The target is a bacterial HTH tetR-type domain-containing protein.

Target sequence: MAMKEEKREIILQNARGLFARYGLKKTSVDDIAAAAKIGKATIYYYFKGKHEIFKTVVERELKILKDAVSEAICREDSPQRKLRAFVLTRISHMQKLVNLHRVTKDIVTEMLPDLEKIRESHFKEEIDIVKGILTEGVKEGTFEAKRIELTALAVVSALKGLEYPWVLDGKPLDIGKSVDALSQILFKGIEAR

Starting binder: HMTKEDKVLEKIKEKYGDYLYSIGVPLLIALMANNGGSASEEKLKDFLEDFEEFADIIVKSLQ

Folding the sequences together gives this model.
Amino acid sequence: MAMKEEKREIILQNARGLFARYGLKKTSVDDIAAAAKIGKATIYYYFKGKHEIFKTVVERELKILKDAVSEAICREDSPQRKLRAFVLTRISHMQKLVNLHRVTKDIVTEMLPDLEKIRESHFKEEIDIVKGILTEGVKEGTFEAKRIELTALAVVSALKGLEYPWVLDGKPLDIGKSVDALSQILFKGIEAR
Amino acid sequence: HMTKEDKVLEKIKEKYGDYLYSIGVPLLIALMANNGGSASEEKLKDFLEDFEEFADIIVKSLQ
């Protein structure tokens, strides 16, 4: 089992890099085999083809983000710190979402319909996380947010919109300044006194 | 006729383009929702100043 898991990991790590660089359509099983230095037959032992490999890569990127968000929020003891931790984690992990972000409508509707369900479920989960943080802040008197669900949707939508061009271009982002500036907008919109 | 909120969004689109406009729209909607559907001129001015600071950081990072 350890050796089986090791080869599976090598396949997924190399595929993740190739999919991030070239996309699903321009990446073949032969490309993955060459990059991983593993025989094509060995890849087919673990996976049915490149579509299953791509779905697995996307699911793993999502798990990395989910775990990082959960851990970052758990470390904080106030709604303000939790909201800042959520924003920081999302911005700092944007490069880790490269393959999830590459999921296009055509790929979802034609090749991988399960990915649309996964993506929608994750978006809803993030809205629920932010709603929980906002609800706690309103209860404590820290936040004054009259429309908690709409505010949560706005936060998650803004972060999703932010990911797109610099993740794909690989350009550096000043994470600290970006988090500070975005947090300022968010807190002024919801902060009580 | 354009609302005062629409004017803010048009300023963002004109100065920063479609990408940063798409980020500004949900943030302004949240401000409006938390102010009864419309924000005061003062709050819109503060929002625009804060958003421009954020947008300038992003533009610099994309260069």

Every structure and binding outcome here comes from prediction rather than measurement.

What does Ala30→Leu + Ser38→Asn + Ser61→Gln do to the starting binder? The mutant is a poorer predicted binder. In the binder's second helix, Ala30 touches the target's Thr151, and leucine extends that reach to Ala154, Gly189 and Ile190. In the third helix, Gln61 gives up serine's packing against target Leu173 for hydrogen bonds to Ser178 and the Asp174 backbone. Loop position 38 makes no lasting contact either way. Some neighboring contacts disappear, but no single substitution can be blamed. The starting design remains the incumbent, the best so far.

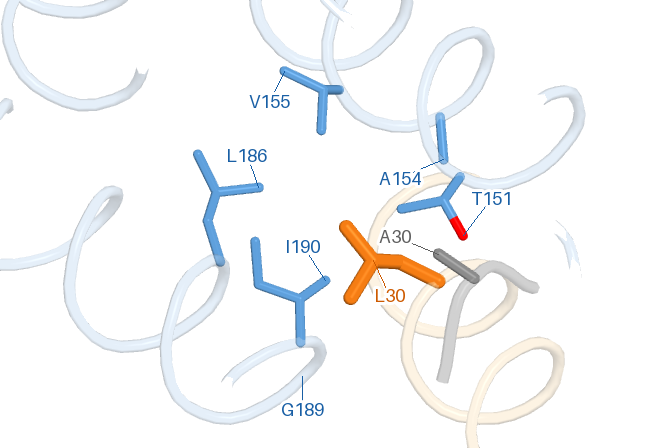
Ala30→Leu near target Thr151, Ala154, Gly189 and Ile190, with the old side chain in gray, the new one in orange and target residues in blue. Only one of the repeated predictions is pictured each time, with dashes for its possible hydrogen bonds; the description keeps to bonds found in a majority of the models.

How does Asp50→Thr + Phe51→Tyr fare in the third helix? Predicted affinity is lower. Asp50 forms a salt bridge with the target's Lys188, which neutral threonine replaces with a hydrogen bond, although binder Asp46 picks up a bridge to that lysine. Tyr51 rests on target Ile185 as phenylalanine does, but brings a hydroxyl to a greasy contact. Either change could be the cost.

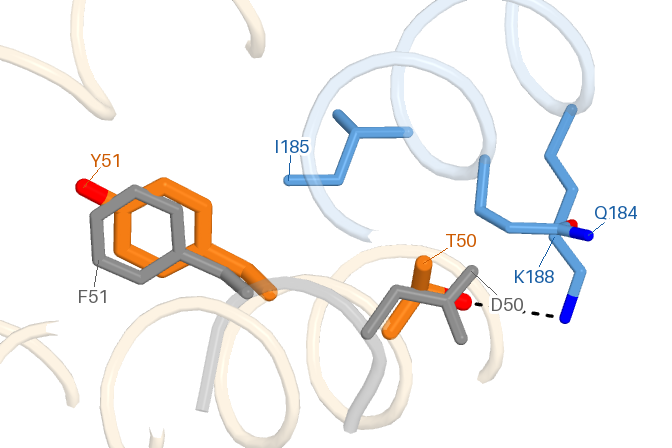
Asp50→Thr + Phe51→Tyr beside target Gln184, Ile185 and Lys188.

What about Leu31→Pro + Ala39→Val? The pair is expected to help, and the mutant becomes the incumbent. Leu31 only grazes the target's Gly189, whereas proline sits against it. Loop position 39 has no steady contact before or after. Elsewhere, binder Leu27 gains target Leu186, and binder Tyr19 shifts from target Pro165 toward Tyr164 and Val167. Proline usually strains a helix, and these contacts do not establish which substitution is responsible.

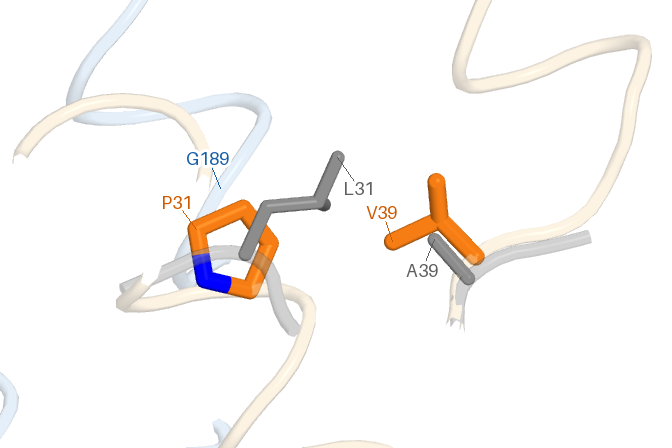
Leu31→Pro + Ala39→Val, with target Gly189 drawn.

What follows from Tyr19→Phe + Ala30→Gly + Phe54→Met? The mutant is expected to be a much weaker binder, and it cannot be placed reliably on the target. In the incumbent, Tyr19 lies against target Leu162, Tyr164 and Val167, Ala30 meets Thr151, and Phe54 covers Leu162, Ala181, Leu182 and Ile185. Removing a hydroxyl, putting flexible glycine in a helix and swapping a ring for a pliable chain could each contribute.

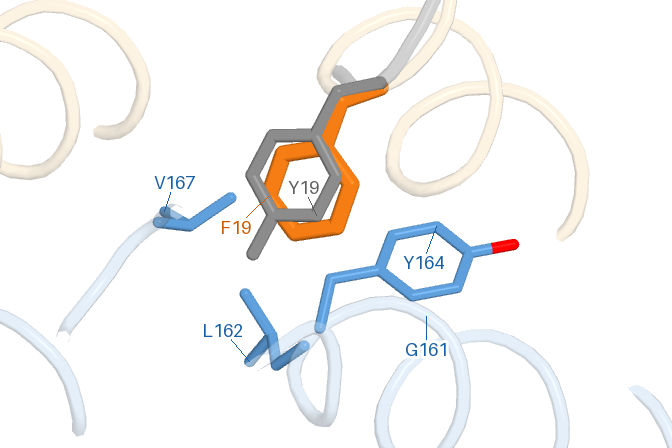
Tyr19→Phe laid onto the earlier design's pose, near target Gly161, Leu162, Tyr164 and Val167.

How does Leu62→Met do on its own? It is computed to be unfavorable. Near the end of the binder's third helix, leucine packs against the target's Val167. Methionine moves to Trp166, and its backbone hydrogen-bonds to Lys171. The new contacts look reasonable and do not explain the decline.

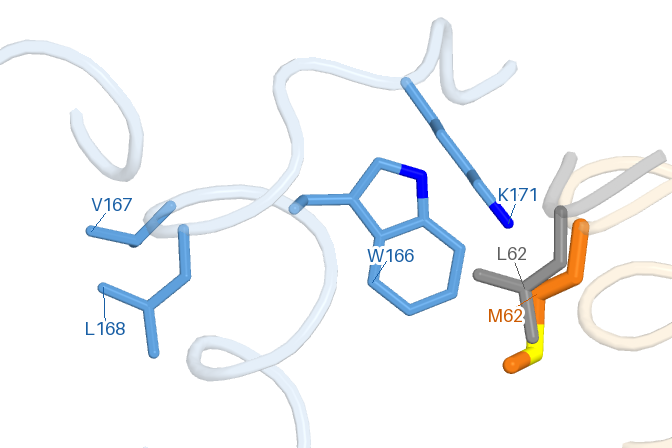
Leu62→Met among target Trp166, Val167, Leu168 and Lys171.

What is the effect of Pro31→Asn + Ile57→Pro? Predicted affinity is far lower. Asn31 only brushes the target's Gly189, and Pro57 loses isoleucine's hold on target Lys177 and Ser178. Binder Asp50 also loses its hydrogen bond to target Gln184, and binder Ser61 leaves Leu173. Losses on both sides of position 57 suggest that proline disturbs the third helix, though Asn31 may share the cost.

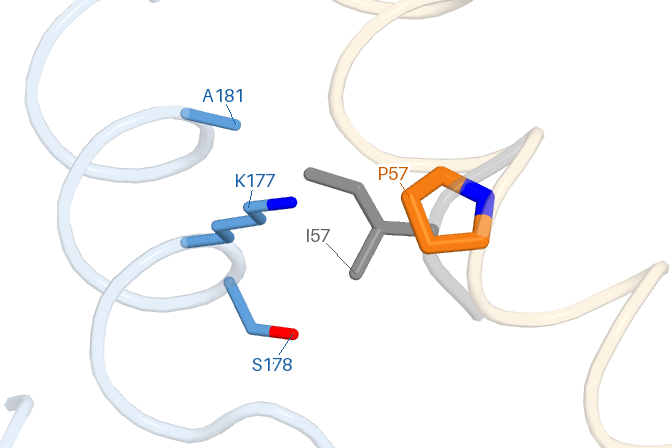
Ile57→Pro opposite target Lys177, Ser178 and Ala181.

Where does Pro26→Val + Lys43→Glu + Phe47→Leu lead? It is expected to hurt badly, and no dependable binding arrangement emerges. In the incumbent, Pro26 nestles against the target's small Ala154, Ser157 and Ala158, Phe47 rests on Ile185, and Lys43 is at the fringe near Arg193. Glutamate should suit an arginine neighbor, so the reshaped packing at 26 or 47 is the likelier culprit.

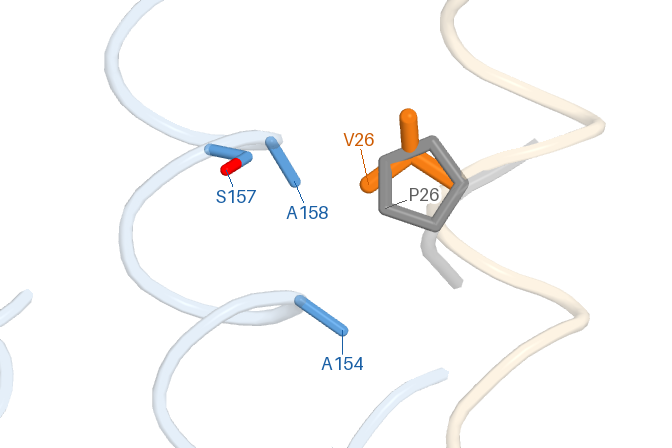
Pro26→Val beside target Ala154, Ser157 and Ala158.

What does Phe47→Tyr do alone? The mutant is a much poorer predicted binder. Both rings pack against the target's Ile185, so the contacts offer no explanation. The only chemical difference is a hydroxyl, which may be crowded or stripped of water without finding a hydrogen-bond partner.

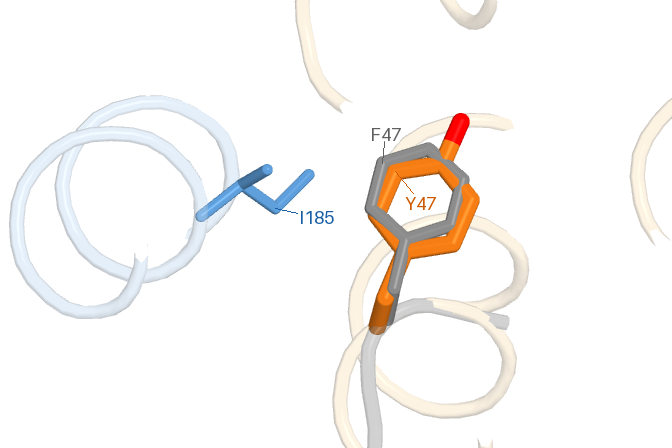
Phe47→Tyr next to target Ile185.

How does the second helix take Ile23→Lys + Ala33→Phe? The combination is computed to be strongly unfavorable, leaving the binder's position uncertain. Ile23 normally lies on target Ala158, Gly161 and Leu162, a surface with no charged side chain to compensate a lysine. Ala33 sits against target Leu150, where a phenyl ring may not fit. Either could spoil the interface.

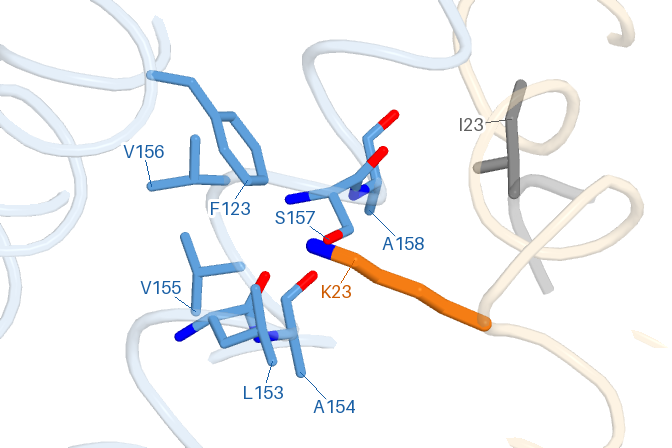
Ile23→Lys laid onto the earlier design's pose, with target residues including Ala154, Ser157 and Ala158.

What happens with Asn34→Trp? Predicted affinity falls sharply. At the far end of the second helix, asparagine hydrogen-bonds to the target's Thr151 and to the backbone of its loop residues Lys146 and Arg147. Tryptophan makes none of these bonds, packing instead against target Leu134, Phe143, Ala145, Thr151 and Ile190, while binder Ala30 loses Thr151. Broader hydrophobic contact apparently cannot replace a small, well-placed amide.

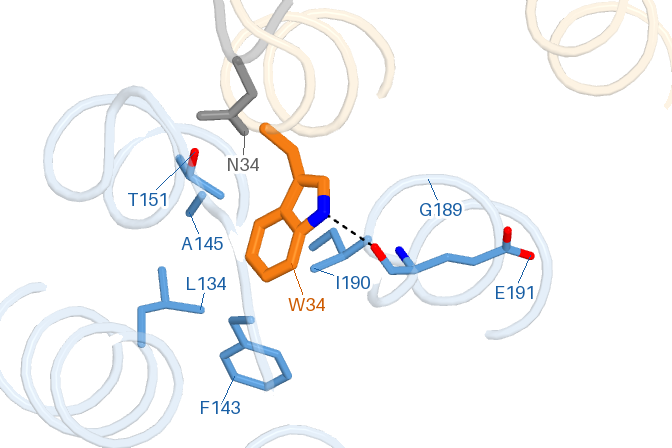
Asn34→Trp among target Leu134, Phe143, Ala145, Thr151 and Ile190.

And Ile57→Val? This mutant is expected to be a far weaker binder. Valine is just one carbon smaller and still meets the target's Lys177 and Ser178. Farther away, binder Tyr19 and Leu62 both lose target Val167, while binder Ile58 and Ser61 gain Trp166. A shorter side chain may let the helix settle differently, but the contacts hardly account for so large an effect.

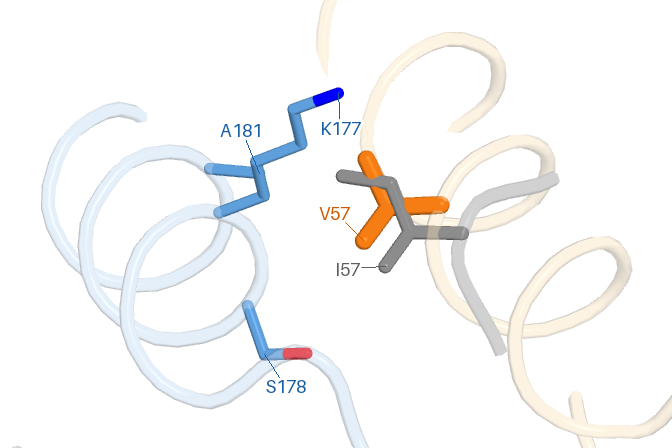
Ile57→Val beside target Lys177, Ser178 and Ala181.

What comes of Phe51→Trp + Leu62→Met + Gln63→Lys? The set is expected to hurt. Despite its size, Trp51 keeps only a glancing contact with the target's Ile185. Met62 gives up target Val167 and merely skims Pro165 and Lys171. Terminal Lys63 hydrogen-bonds to target Lys171, but through its backbone, which needs no lysine side chain. Looser packing is a plausible reason for the decline.

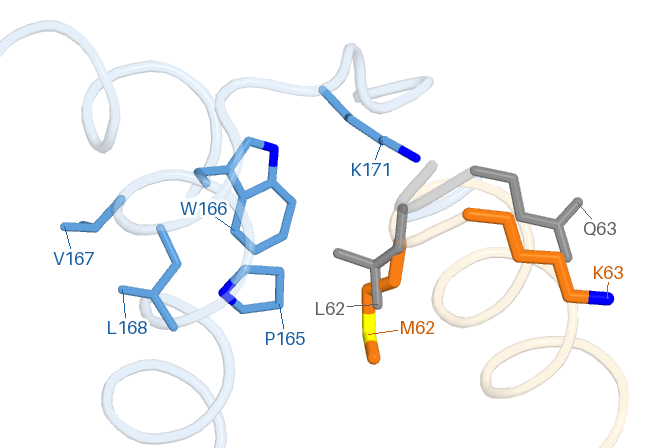
Leu62→Met + Gln63→Lys near target Pro165, Trp166, Val167 and Lys171.

How does Tyr19→Trp + Asp50→Ser + Phe54→Leu compare? It is a far poorer predicted binder. Trp19 gains the target's Trp166 and a hydrogen bond to the Gly161 backbone, but leaves Leu162. Ser50 loses both the salt bridge to target Lys188 and the hydrogen bond to Gln184. Leu54 touches target Ser178 but no longer reaches Leu162 or Ile185. The substitutions probably add up, weakening the hydrophobic center and its polar edge together.

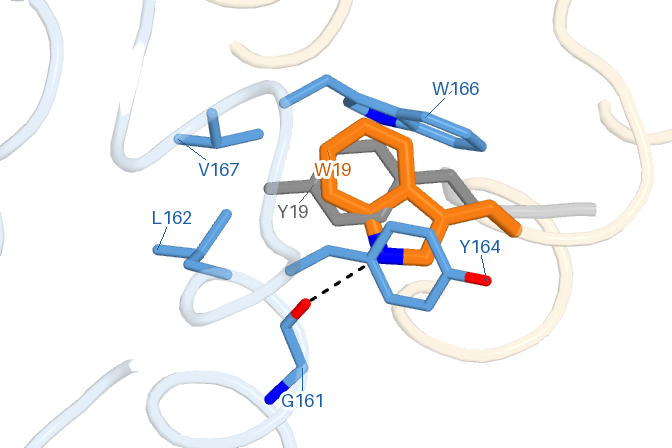
Tyr19→Trp near target Gly161, Leu162, Tyr164, Trp166 and Val167.

What does the third helix make of Ile58→Arg? The substitution is computed to be highly unfavorable, and the complex has no trustworthy arrangement. Ile58 only lightly touches target Leu162, Leu173 and Ser178, but light contact need not mean spare room. Arginine would probably push a long, charged side chain into mostly nonpolar surroundings.

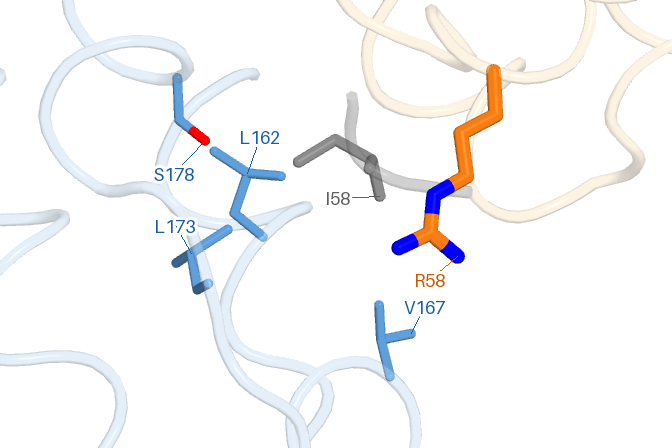
Ile58→Arg laid onto the earlier design's pose, near target Leu162, Val167, Leu173 and Ser178.

What about Ile23→Val + Ala30→Leu + Leu62→Met? Predicted affinity is higher, making this mutant the incumbent. Val23 keeps the target's Gly161 and Leu162 while releasing Ala158. Leu30 spreads from target Thr151 onto Ala154, Val155, Leu186 and Gly189. Met62 trades target Val167 for Pro165 and Trp166, with a backbone hydrogen bond to Lys171. Binder Asn34 also rearranges its hydrogen bonds, losing the one to target Thr151.

Leu30 appeared in an earlier unfavorable mutant, and Met62 was unfavorable alone, so context seems to matter. Perhaps trimming position 23 lets the helix accommodate more bulk at 30, but no mutant isolates that idea.

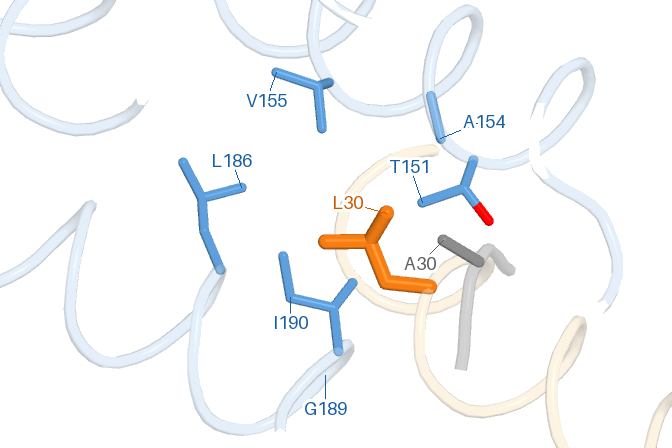
Ala30→Leu among target Thr151, Ala154, Val155, Leu186, Gly189 and Ile190.

What is the result of Ile29→Ser + Phe54→Leu + Ile57→Ser? The mutant is expected to bind much more weakly. Ile29 packs against the target's Leu150 and Ala154, whereas serine scarcely reaches Ala154. Leu54 again loses target Leu162, and Ser57 exchanges packing on Lys177 for a hydrogen bond to Ser178. Each substitution removes hydrophobic bulk, and the new polar bond seems a poor replacement.

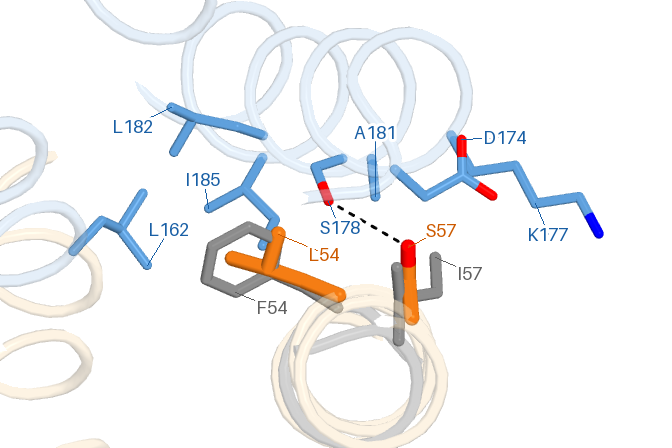
Phe54→Leu + Ile57→Ser facing target Leu162, Lys177, Ser178, Ala181, Leu182 and Ile185.

What does Pro31→Leu do? It is expected to help, and the mutant takes over as the incumbent. Leucine, the original residue here, has less contact with the target's Gly189 than proline does. However, binder Asn34 regains its hydrogen bond to target Thr151, and binder Ser61 forms a backbone hydrogen bond with Lys171, while some packing on target Leu186 and Ala154 is lost. Leucine may give a more regular helix in this background. The result also cautions against crediting proline for the earlier gain that came with Val39.

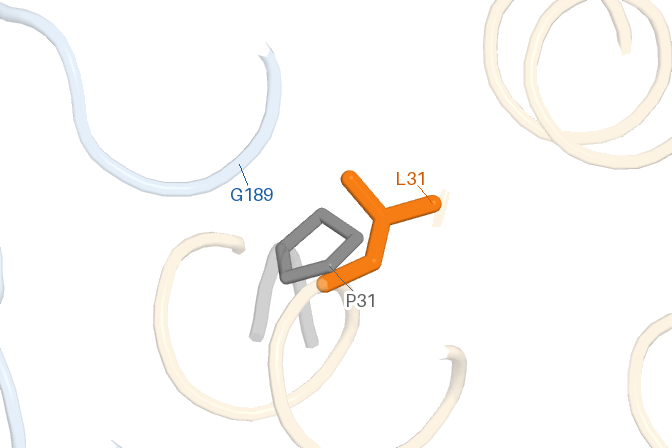
Pro31→Leu beside target Gly189.

This last mutant is the best overall. It carries Ile23→Val + Ala30→Leu + Ala39→Val + Leu62→Met and is a far better predicted binder than the starting design, with a confidently modelled interface.

Final binder: HMTKEDKVLEKIKEKYGDYLYSVGVPLLILLMANNGGSVSEEKLKDFLEDFEEFADIIVKSMQ

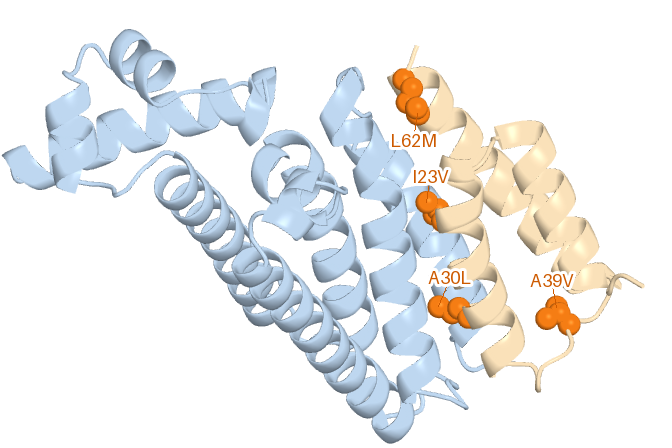
The final complex, with the target in pale blue, the binder in pale orange and side chains that differ from the start as orange spheres.

The predictions favor two binder helices laying well-fitted nonpolar side chains across the target's helical surface. On the second helix, compact Val23 and Pro26 suit the small residues from target Ala154 to Gly161. Binder Tyr19 meets target Leu162, Leu27 reaches Ala158, Leu182 and Ile185, and Ile29 and Ala33 cover Leu150. Leucine at 30 fills the space by target Thr151 and Ile190, though it is favored only in combination with Val23 and Met62. In that setting, leucine is preferred to proline at 31.

On the third helix, the predictions favor phenylalanine at 47 and 51 against target Ile185, and at 54 across Leu162, Ala181 and Leu182. They also favor isoleucine at 57, against target Lys177 and Ser178, and at 58, beside Leu162. At the edges, the preferred designs keep Asn34 hydrogen-bonded to target Thr151 and nearby backbone, and Asp50 paired with Lys188 and Gln184.

The clearest things to avoid, each computed to be very costly alone, are a hydroxyl on the ring at 47, tryptophan at 34, shortening 57 to valine and arginine at 58. Combinations that shrink Phe54, remove the charge at 50 or put lysine at 23 also fare poorly, with less certain blame. Throughout, the predictions appear to reward matching each site's size and polarity more than simply adding contacts.